The target is the molybdopterin synthase sulfur carrier subunit from Actinomyces, or possibly one domain of it: MSPTPPISIEVHYFAAAAEAAGRPQERLEVASGTTLAGLREALAGRGLEMATVVGVSTFLVNSLSTPSDSLTPLEEGDRVDVLPPFAGG

The starting binder is a nanobody of 119 residues: QVQLQESGGGLVQAGGSLRLSCAASGSIGHILTMGWYRQAPGKLRELVAAIFSDGDTIYADSVKGRFTISRDNAKNTVYLQMNSLKAEDTAVYYCNAVIEDRGVLAVYWGQGTQVTVSS

Backbone model:
Amino acid sequence: MSPTPPISIEVHYFAAAAEAAGRPQERLEVASGTTLAGLREALAGRGLEMATVVGVSTFLVNSLSTPSDSLTPLEEGDRVDVLPPFAGG
Amino acid sequence: QVQLQESGGGLVQAGGSLRLSCAASGSIGHILTMGWYRQAPGKLRELVAAIFSDGDTIYADSVKGRFTISRDNAKNTVYLQMNSLKAEDTAVYYCNAVIEDRGVLAVYWGQGTQVTVSS
């Protein structure tokens, strides 16, 4: 059986992440059940710059620092912030 | 639905070589990236190598110069040539594909293949 309909999330990019993404934010549709770890991997798949920056970034989900290995699925309307290392700017 | 099937893992002596293969099948949309990740016990899954739709590649620093990723577009298959293997390369290796279909972004994973490097 096919999975449930996709969910829509907002992704906000800061500093080097915004440069890699080419935008400060976007609305993104992802498969239902996608975790933060899964989103990180999907973003990395967009290209070399994204893969590099995402690999060194920390993430907030709804303004809460969230471990990169979190298994909690993202939900419709969630906000994810991508925060690269400050010193690397 | 997309399925990824890995092959080529196994036991090998340090300094040896293995070649991993991963074939994508099913209702394949637009593949943005195919690649390889690995996970050793007690560690997070980490990127090893990826090949993007434009042909660009990326490698983890720990494998640069030793591993080579390549793709056969006609077969929707990605390969990882692993040379000069070290004990630190021991892990379960997972094939990965990032696919976009009608604006929806999804990640697919294979079941994993064990690579064990012994002295």

Residues are numbered sequentially along each chain, without an antibody numbering scheme. The site on the target combines a helical surface, including E41, A42, G45, R46 and L48, with a strand running through L28, E29 and V30, and loop residues such as P6 and G47. The nanobody's CDR1 and CDR2 sit near target G45, while its CDR3 reaches both helix and strand. Every structure and binding effect here comes from calculation, with nothing measured. Each trial mutates the best design so far, called the parent sequence.

What happens with V107T, in the binder's CDR3? Predicted binding is weaker. The valine packs against target A42, whereas the variant cannot be placed on the target with confidence. Threonine has nearly the same shape but trades a methyl for a hydroxyl, which probably finds no partner on an alanine side chain.

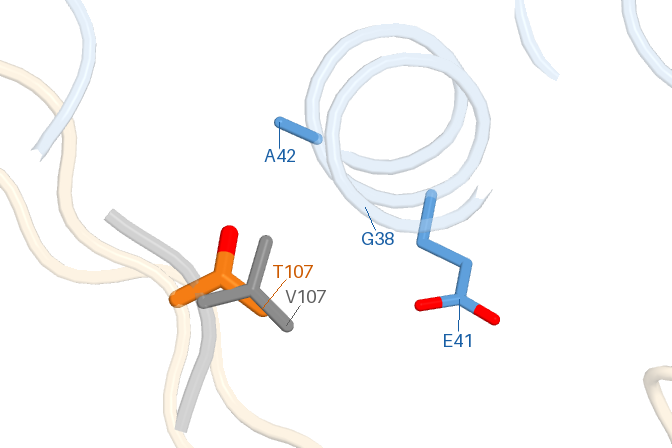
V107T is overlaid on the parent's pose near target G38, E41 and A42, with the old side chain gray, the new one orange and target residues blue. These views use one predicted model apiece and draw its polar contacts as dashes; the text follows the consensus of the predictions, so the two can differ.

How does I58L fare, in CDR2? It is a better predicted binder and becomes the parent sequence. Both side chains rest on target L48, so the contacts alone do not explain the gain. Moving the branch one carbon farther from the backbone may give a better fit between these nonpolar groups.

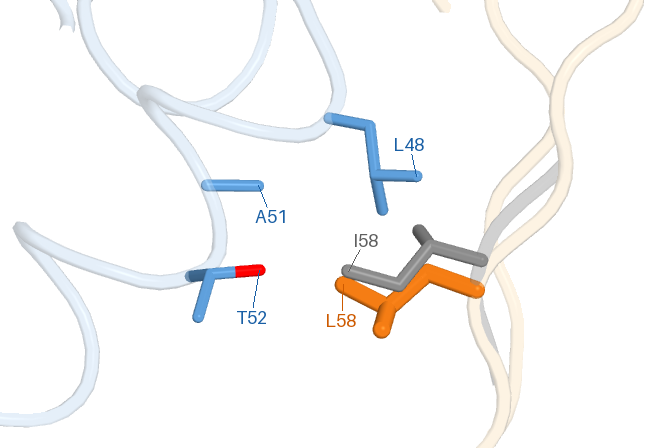
I58L is shown with target L48, A51 and T52.

What does L32R do in CDR1? Predicted affinity is far lower. The leucine only grazes target G45 and R46, yet the variant has no reliable docking position. Placing a positive charge near the target's R46 may carry a cost, though without a dependable structure that is a guess.

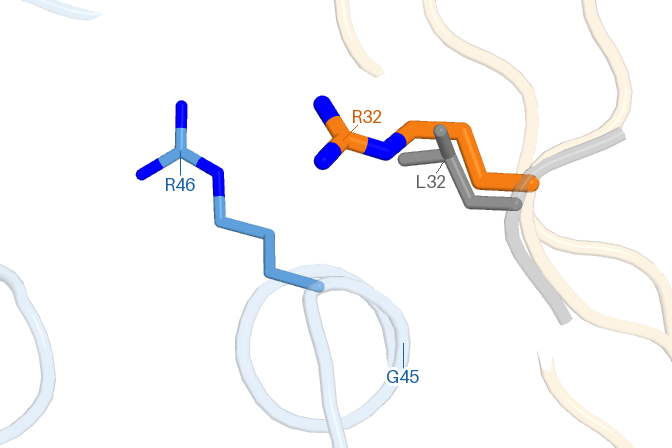
L32R is shown with target G45 and R46.

How does V107T behave with L58 in place? It is inferior by the score. Here the valine packs on target E41 and A42, while threonine makes only glancing contact with G38 and A42. That loosening fits the idea that this patch of helix prefers a nonpolar partner.

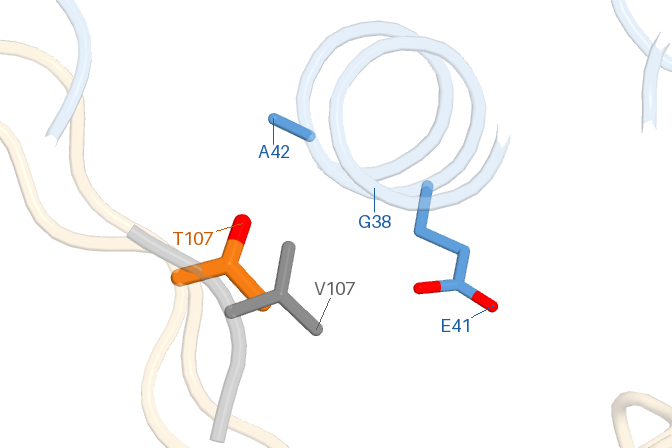
V107T is shown with target G38, E41 and A42.

What comes of L105F, in CDR3? Predicted binding is about the same, and the parent sequence stays. The leucine packs on target L28 and A42, and its backbone hydrogen-bonds to the backbones of E29 and A31. Phenylalanine keeps those bonds and the L28 contact but gives up A42. A larger hydrophobic group seems to be tolerated without adding anything.

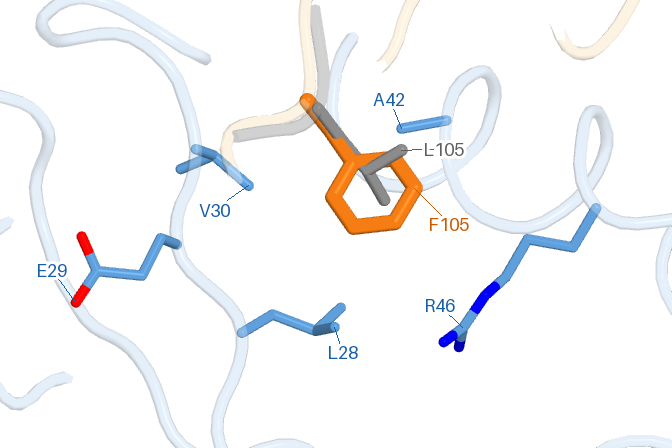
L105F is shown with target L28, E29, V30, A42 and R46.

And L105I? This is a poorer predicted binder. Isoleucine retains the backbone bonds and the packing on target A42, but loses L28. It has the same atoms as leucine, so shape is the likely cause: a branch right beside the backbone may fit poorly between the target's strand and helix.

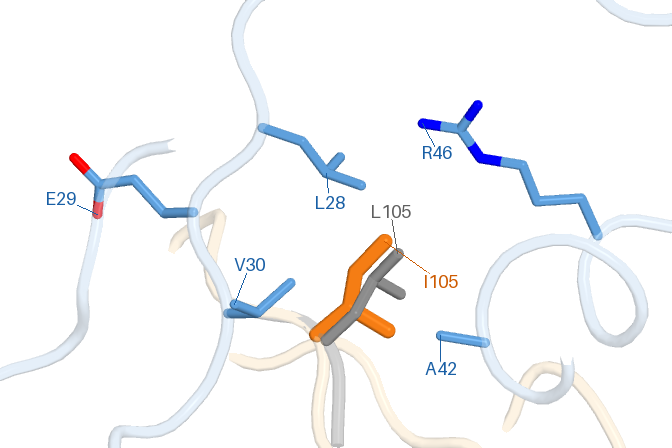
L105I is shown with target L28, E29, V30, A42 and R46.

What about L105R? Predicted binding is much weaker. The leucine's contacts with target L28 and A42 give way to a complex too uncertain to interpret. Arginine would bring a charge into a nonpolar spot close to target R46, and stripping water from a charged group is costly when nothing pairs with it.

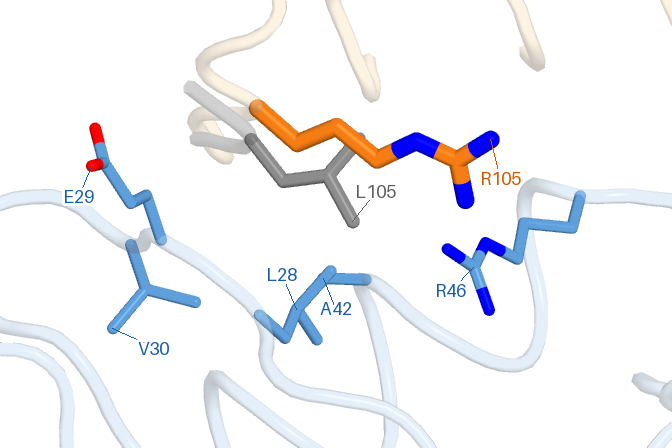
L105R is overlaid on the parent's pose with target L28, E29, V30, A42 and R46.

How does the design respond to F52L, in CDR2? It is far inferior by the score. The phenylalanine lies across target G45, G47, L48 and A51, and with leucine no trustworthy arrangement emerges. Glycines leave the target's backbone exposed, and a flat ring can probably cover such a surface better than a smaller, branched side chain.

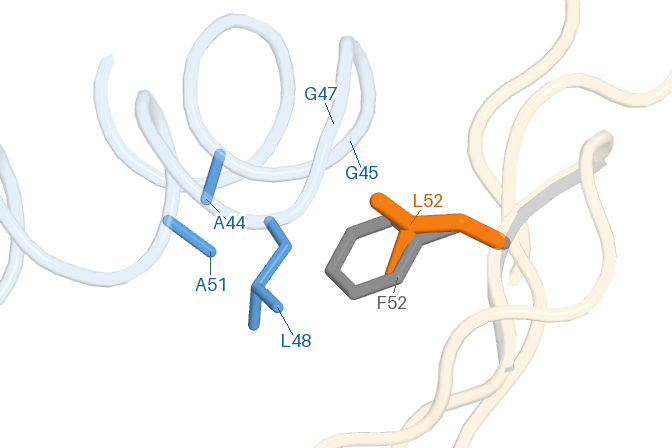
F52L is overlaid on the parent's pose with target A44, G45, G47, L48 and A51.

What follows from V104R, in CDR3? Predicted affinity is higher, and the mutation is carried forward. Valine packs on target P6, E29 and V30, and arginine keeps the first two. Its long side chain can pack while leaving the charge in water, and the acidic E29 may suit it, although no salt bridge appears there.

Contacts also shift elsewhere. Binder L32 now packs on target R46, and the binder's framework R45 forms a salt bridge with target E41. Less favorably, binder V107 loses E41, and binder E100 comes close to the like-charged target E26. The gain may therefore reflect a resettling of the whole interface.

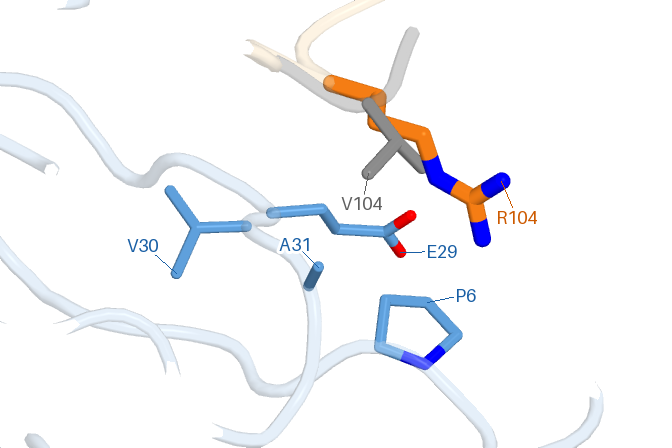
V104R is shown with target P6, E29, V30 and A31.

What does V107T do in this new parent sequence? It gives a much poorer predicted binder. The valine's packing is now confined to target A42, and the threonine variant has no convincing bound position. Even this small nonpolar contact appears to matter.

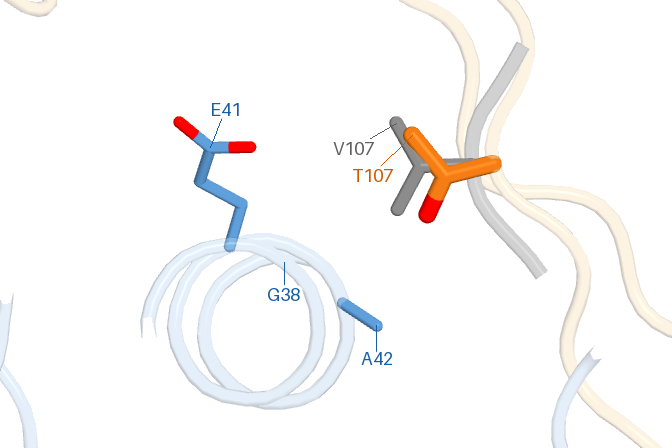
V107T is overlaid on the parent's pose with target G38, E41 and A42.

What is the effect of R104G? Predicted affinity drops sharply. Glycine has no side chain to replace the arginine's packing on target P6 and E29, and the binder's placement becomes uncertain. Valine and arginine both supply that packing, so some bulk seems necessary. Glycine may also make CDR3 too flexible.

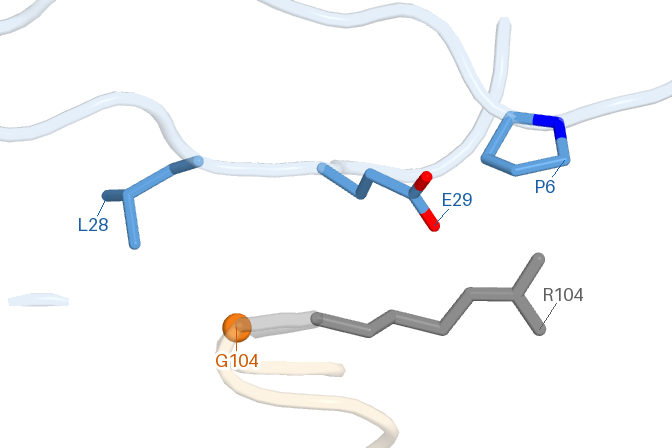
R104G is overlaid on the parent's pose with target P6, L28 and E29.

How does L32R fare alongside R104? Predicted binding is far weaker. The leucine now packs on target R46, presumably against the nonpolar stretch of its side chain, while the variant yields no dependable complex. Repulsion between the two arginines is plausible but unproven.

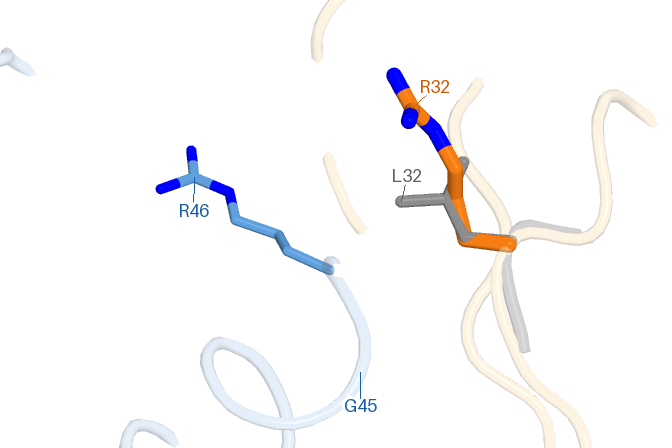
L32R is overlaid on the parent's pose with target G45 and R46.

What happens with T33S, in CDR1? The design is superior by the score and becomes the parent sequence. Serine, like threonine, packs on target G45 and hydrogen-bonds to its backbone, and binder F52 gains a contact with target R46. Removing the methyl while keeping the hydroxyl may let the neighboring ring settle closer to the helix.

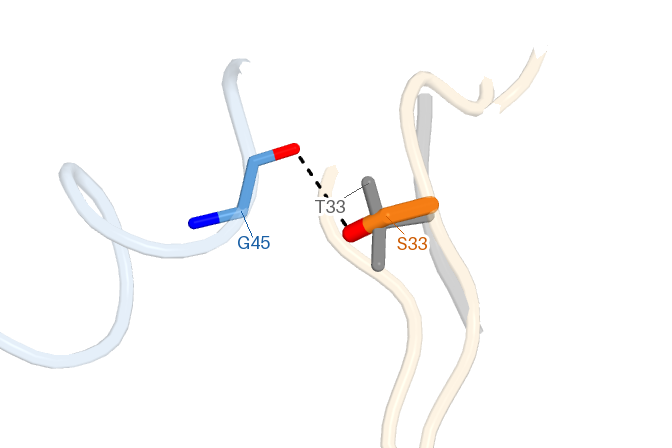
T33S is shown with target G45.

Where does G103R, in CDR3, leave the design? Predicted affinity is essentially unchanged, so the glycine stays. Both residues make a backbone hydrogen bond with the backbone of target E29. Arginine adds a salt bridge to E29 but also approaches the positive target R27, and the two effects may cancel.

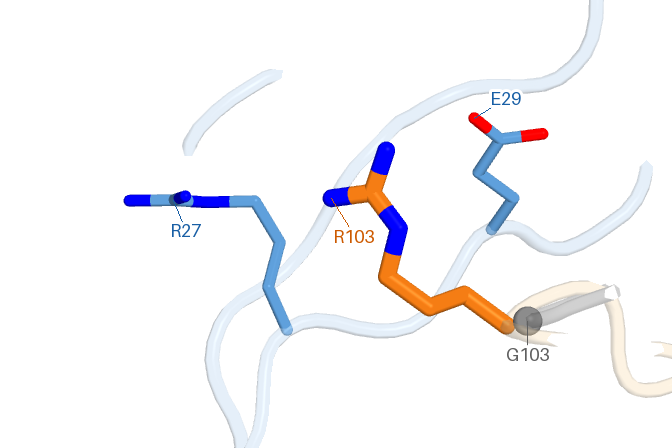
G103R is shown with target R27 and E29.

What does L32R do with S33 next door? It is about level by the score, and is not kept. Like the leucine, the arginine packs on target R46. It also hydrogen-bonds to that residue's backbone, perhaps offsetting the nearness of two positive charges. The large earlier losses evidently depend on context: the neighboring serine may allow an arrangement that threonine does not.

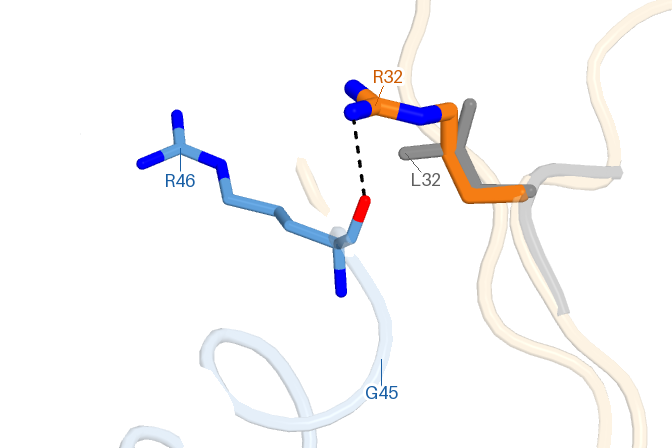
L32R is shown with target G45 and R46.

And V107T in the S33 background? Predicted binding is much weaker. Valine packs on target A42, while threonine merely brushes G38 and A42. The mutation loses in every background tested, which supports a preference for a nonpolar side chain here.

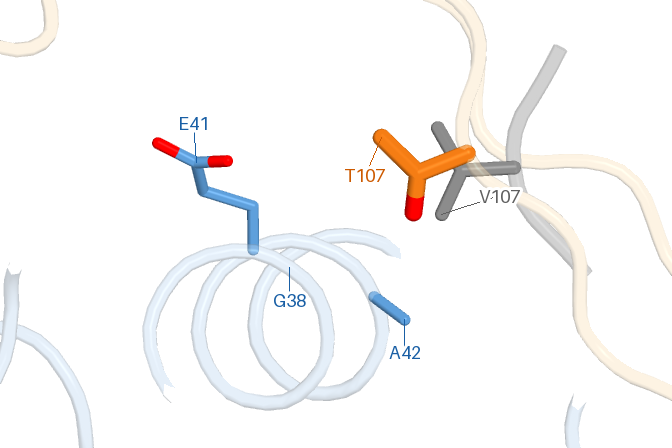
V107T is shown with target G38, E41 and A42.

What is the result of L105V? The variant is a far poorer predicted binder. In this parent sequence the leucine packs on target A42 and L43 and makes a backbone bond with E29, but the valine variant cannot be positioned reliably. Valine shares isoleucine's early branch and is shorter still, so it probably fails to fill the space that leucine or phenylalanine can.

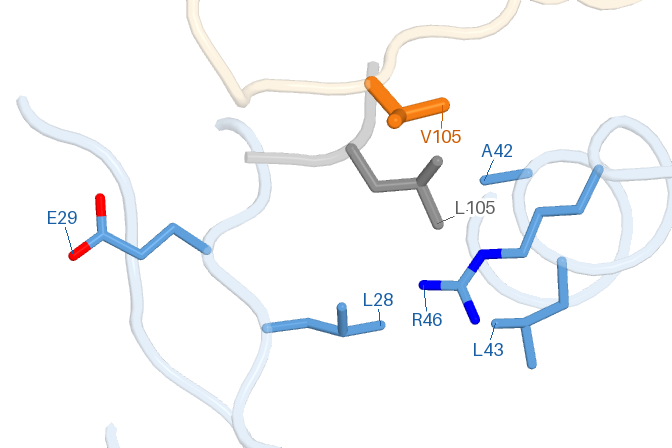
L105V is shown with target L28, E29, A42, L43 and R46.

How does F52T turn out? Predicted affinity is far lower. The ring spans target G45, R46, G47 and L48, and no credible binding arrangement is found with threonine. Since the nonpolar leucine also does badly here, lost breadth is a likelier explanation than polarity alone.

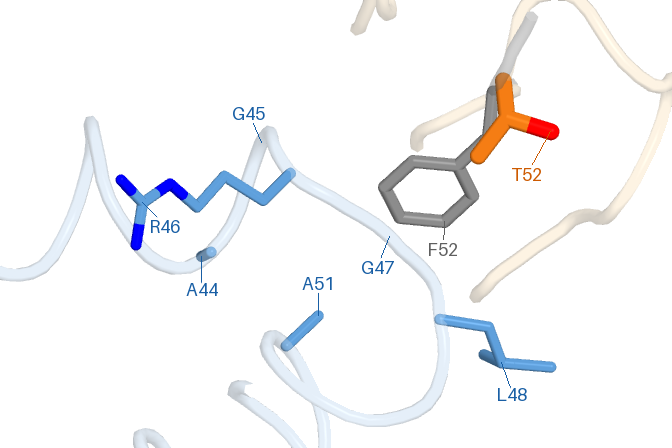
F52T is overlaid on the parent's pose with target A44, G45, R46, G47, L48 and A51.

The best design overall carries I58L, V104R and T33S. It is a far better predicted binder than the starting nanobody, with a modelled interface of moderate confidence.

Its sequence is: QVQLQESGGGLVQAGGSLRLSCAASGSIGHILSMGWYRQAPGKLRELVAAIFSDGDTLYADSVKGRFTISRDNAKNTVYLQMNSLKAEDTAVYYCNAVIEDRGRLAVYWGQGTQVTVSS

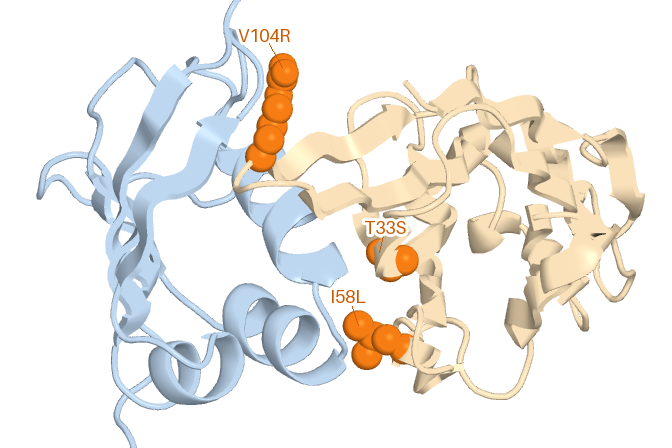
The final complex is shown with the target pale blue, the binder pale orange and the side chains that differ from the start as orange spheres.

For this target, the predictions favor a binder that covers the helix closely while holding the neighboring strand. Over target G45 to L48, they favor a broad aromatic ring at binder position 52, a small hydroxyl side chain at 33 to bond with the G45 backbone, and leucine at 58 against L48. Against target A42, they favor nonpolar valine at binder 107 and leucine at 105, where phenylalanine is also tolerated. Along the strand, binder 103 and 105 make backbone bonds with target E29, and 104 needs a side chain that packs on P6 and E29, with arginine the best of those tried.

The predictions argue against shrinking binder F52, putting threonine at 107 or glycine at 104, and placing a positive charge or an early-branching side chain at 105. Arginine near the target's own arginines, at binder 32 or 103, brings no predicted gain even when it forms a new bond, and at 32 it can be very costly.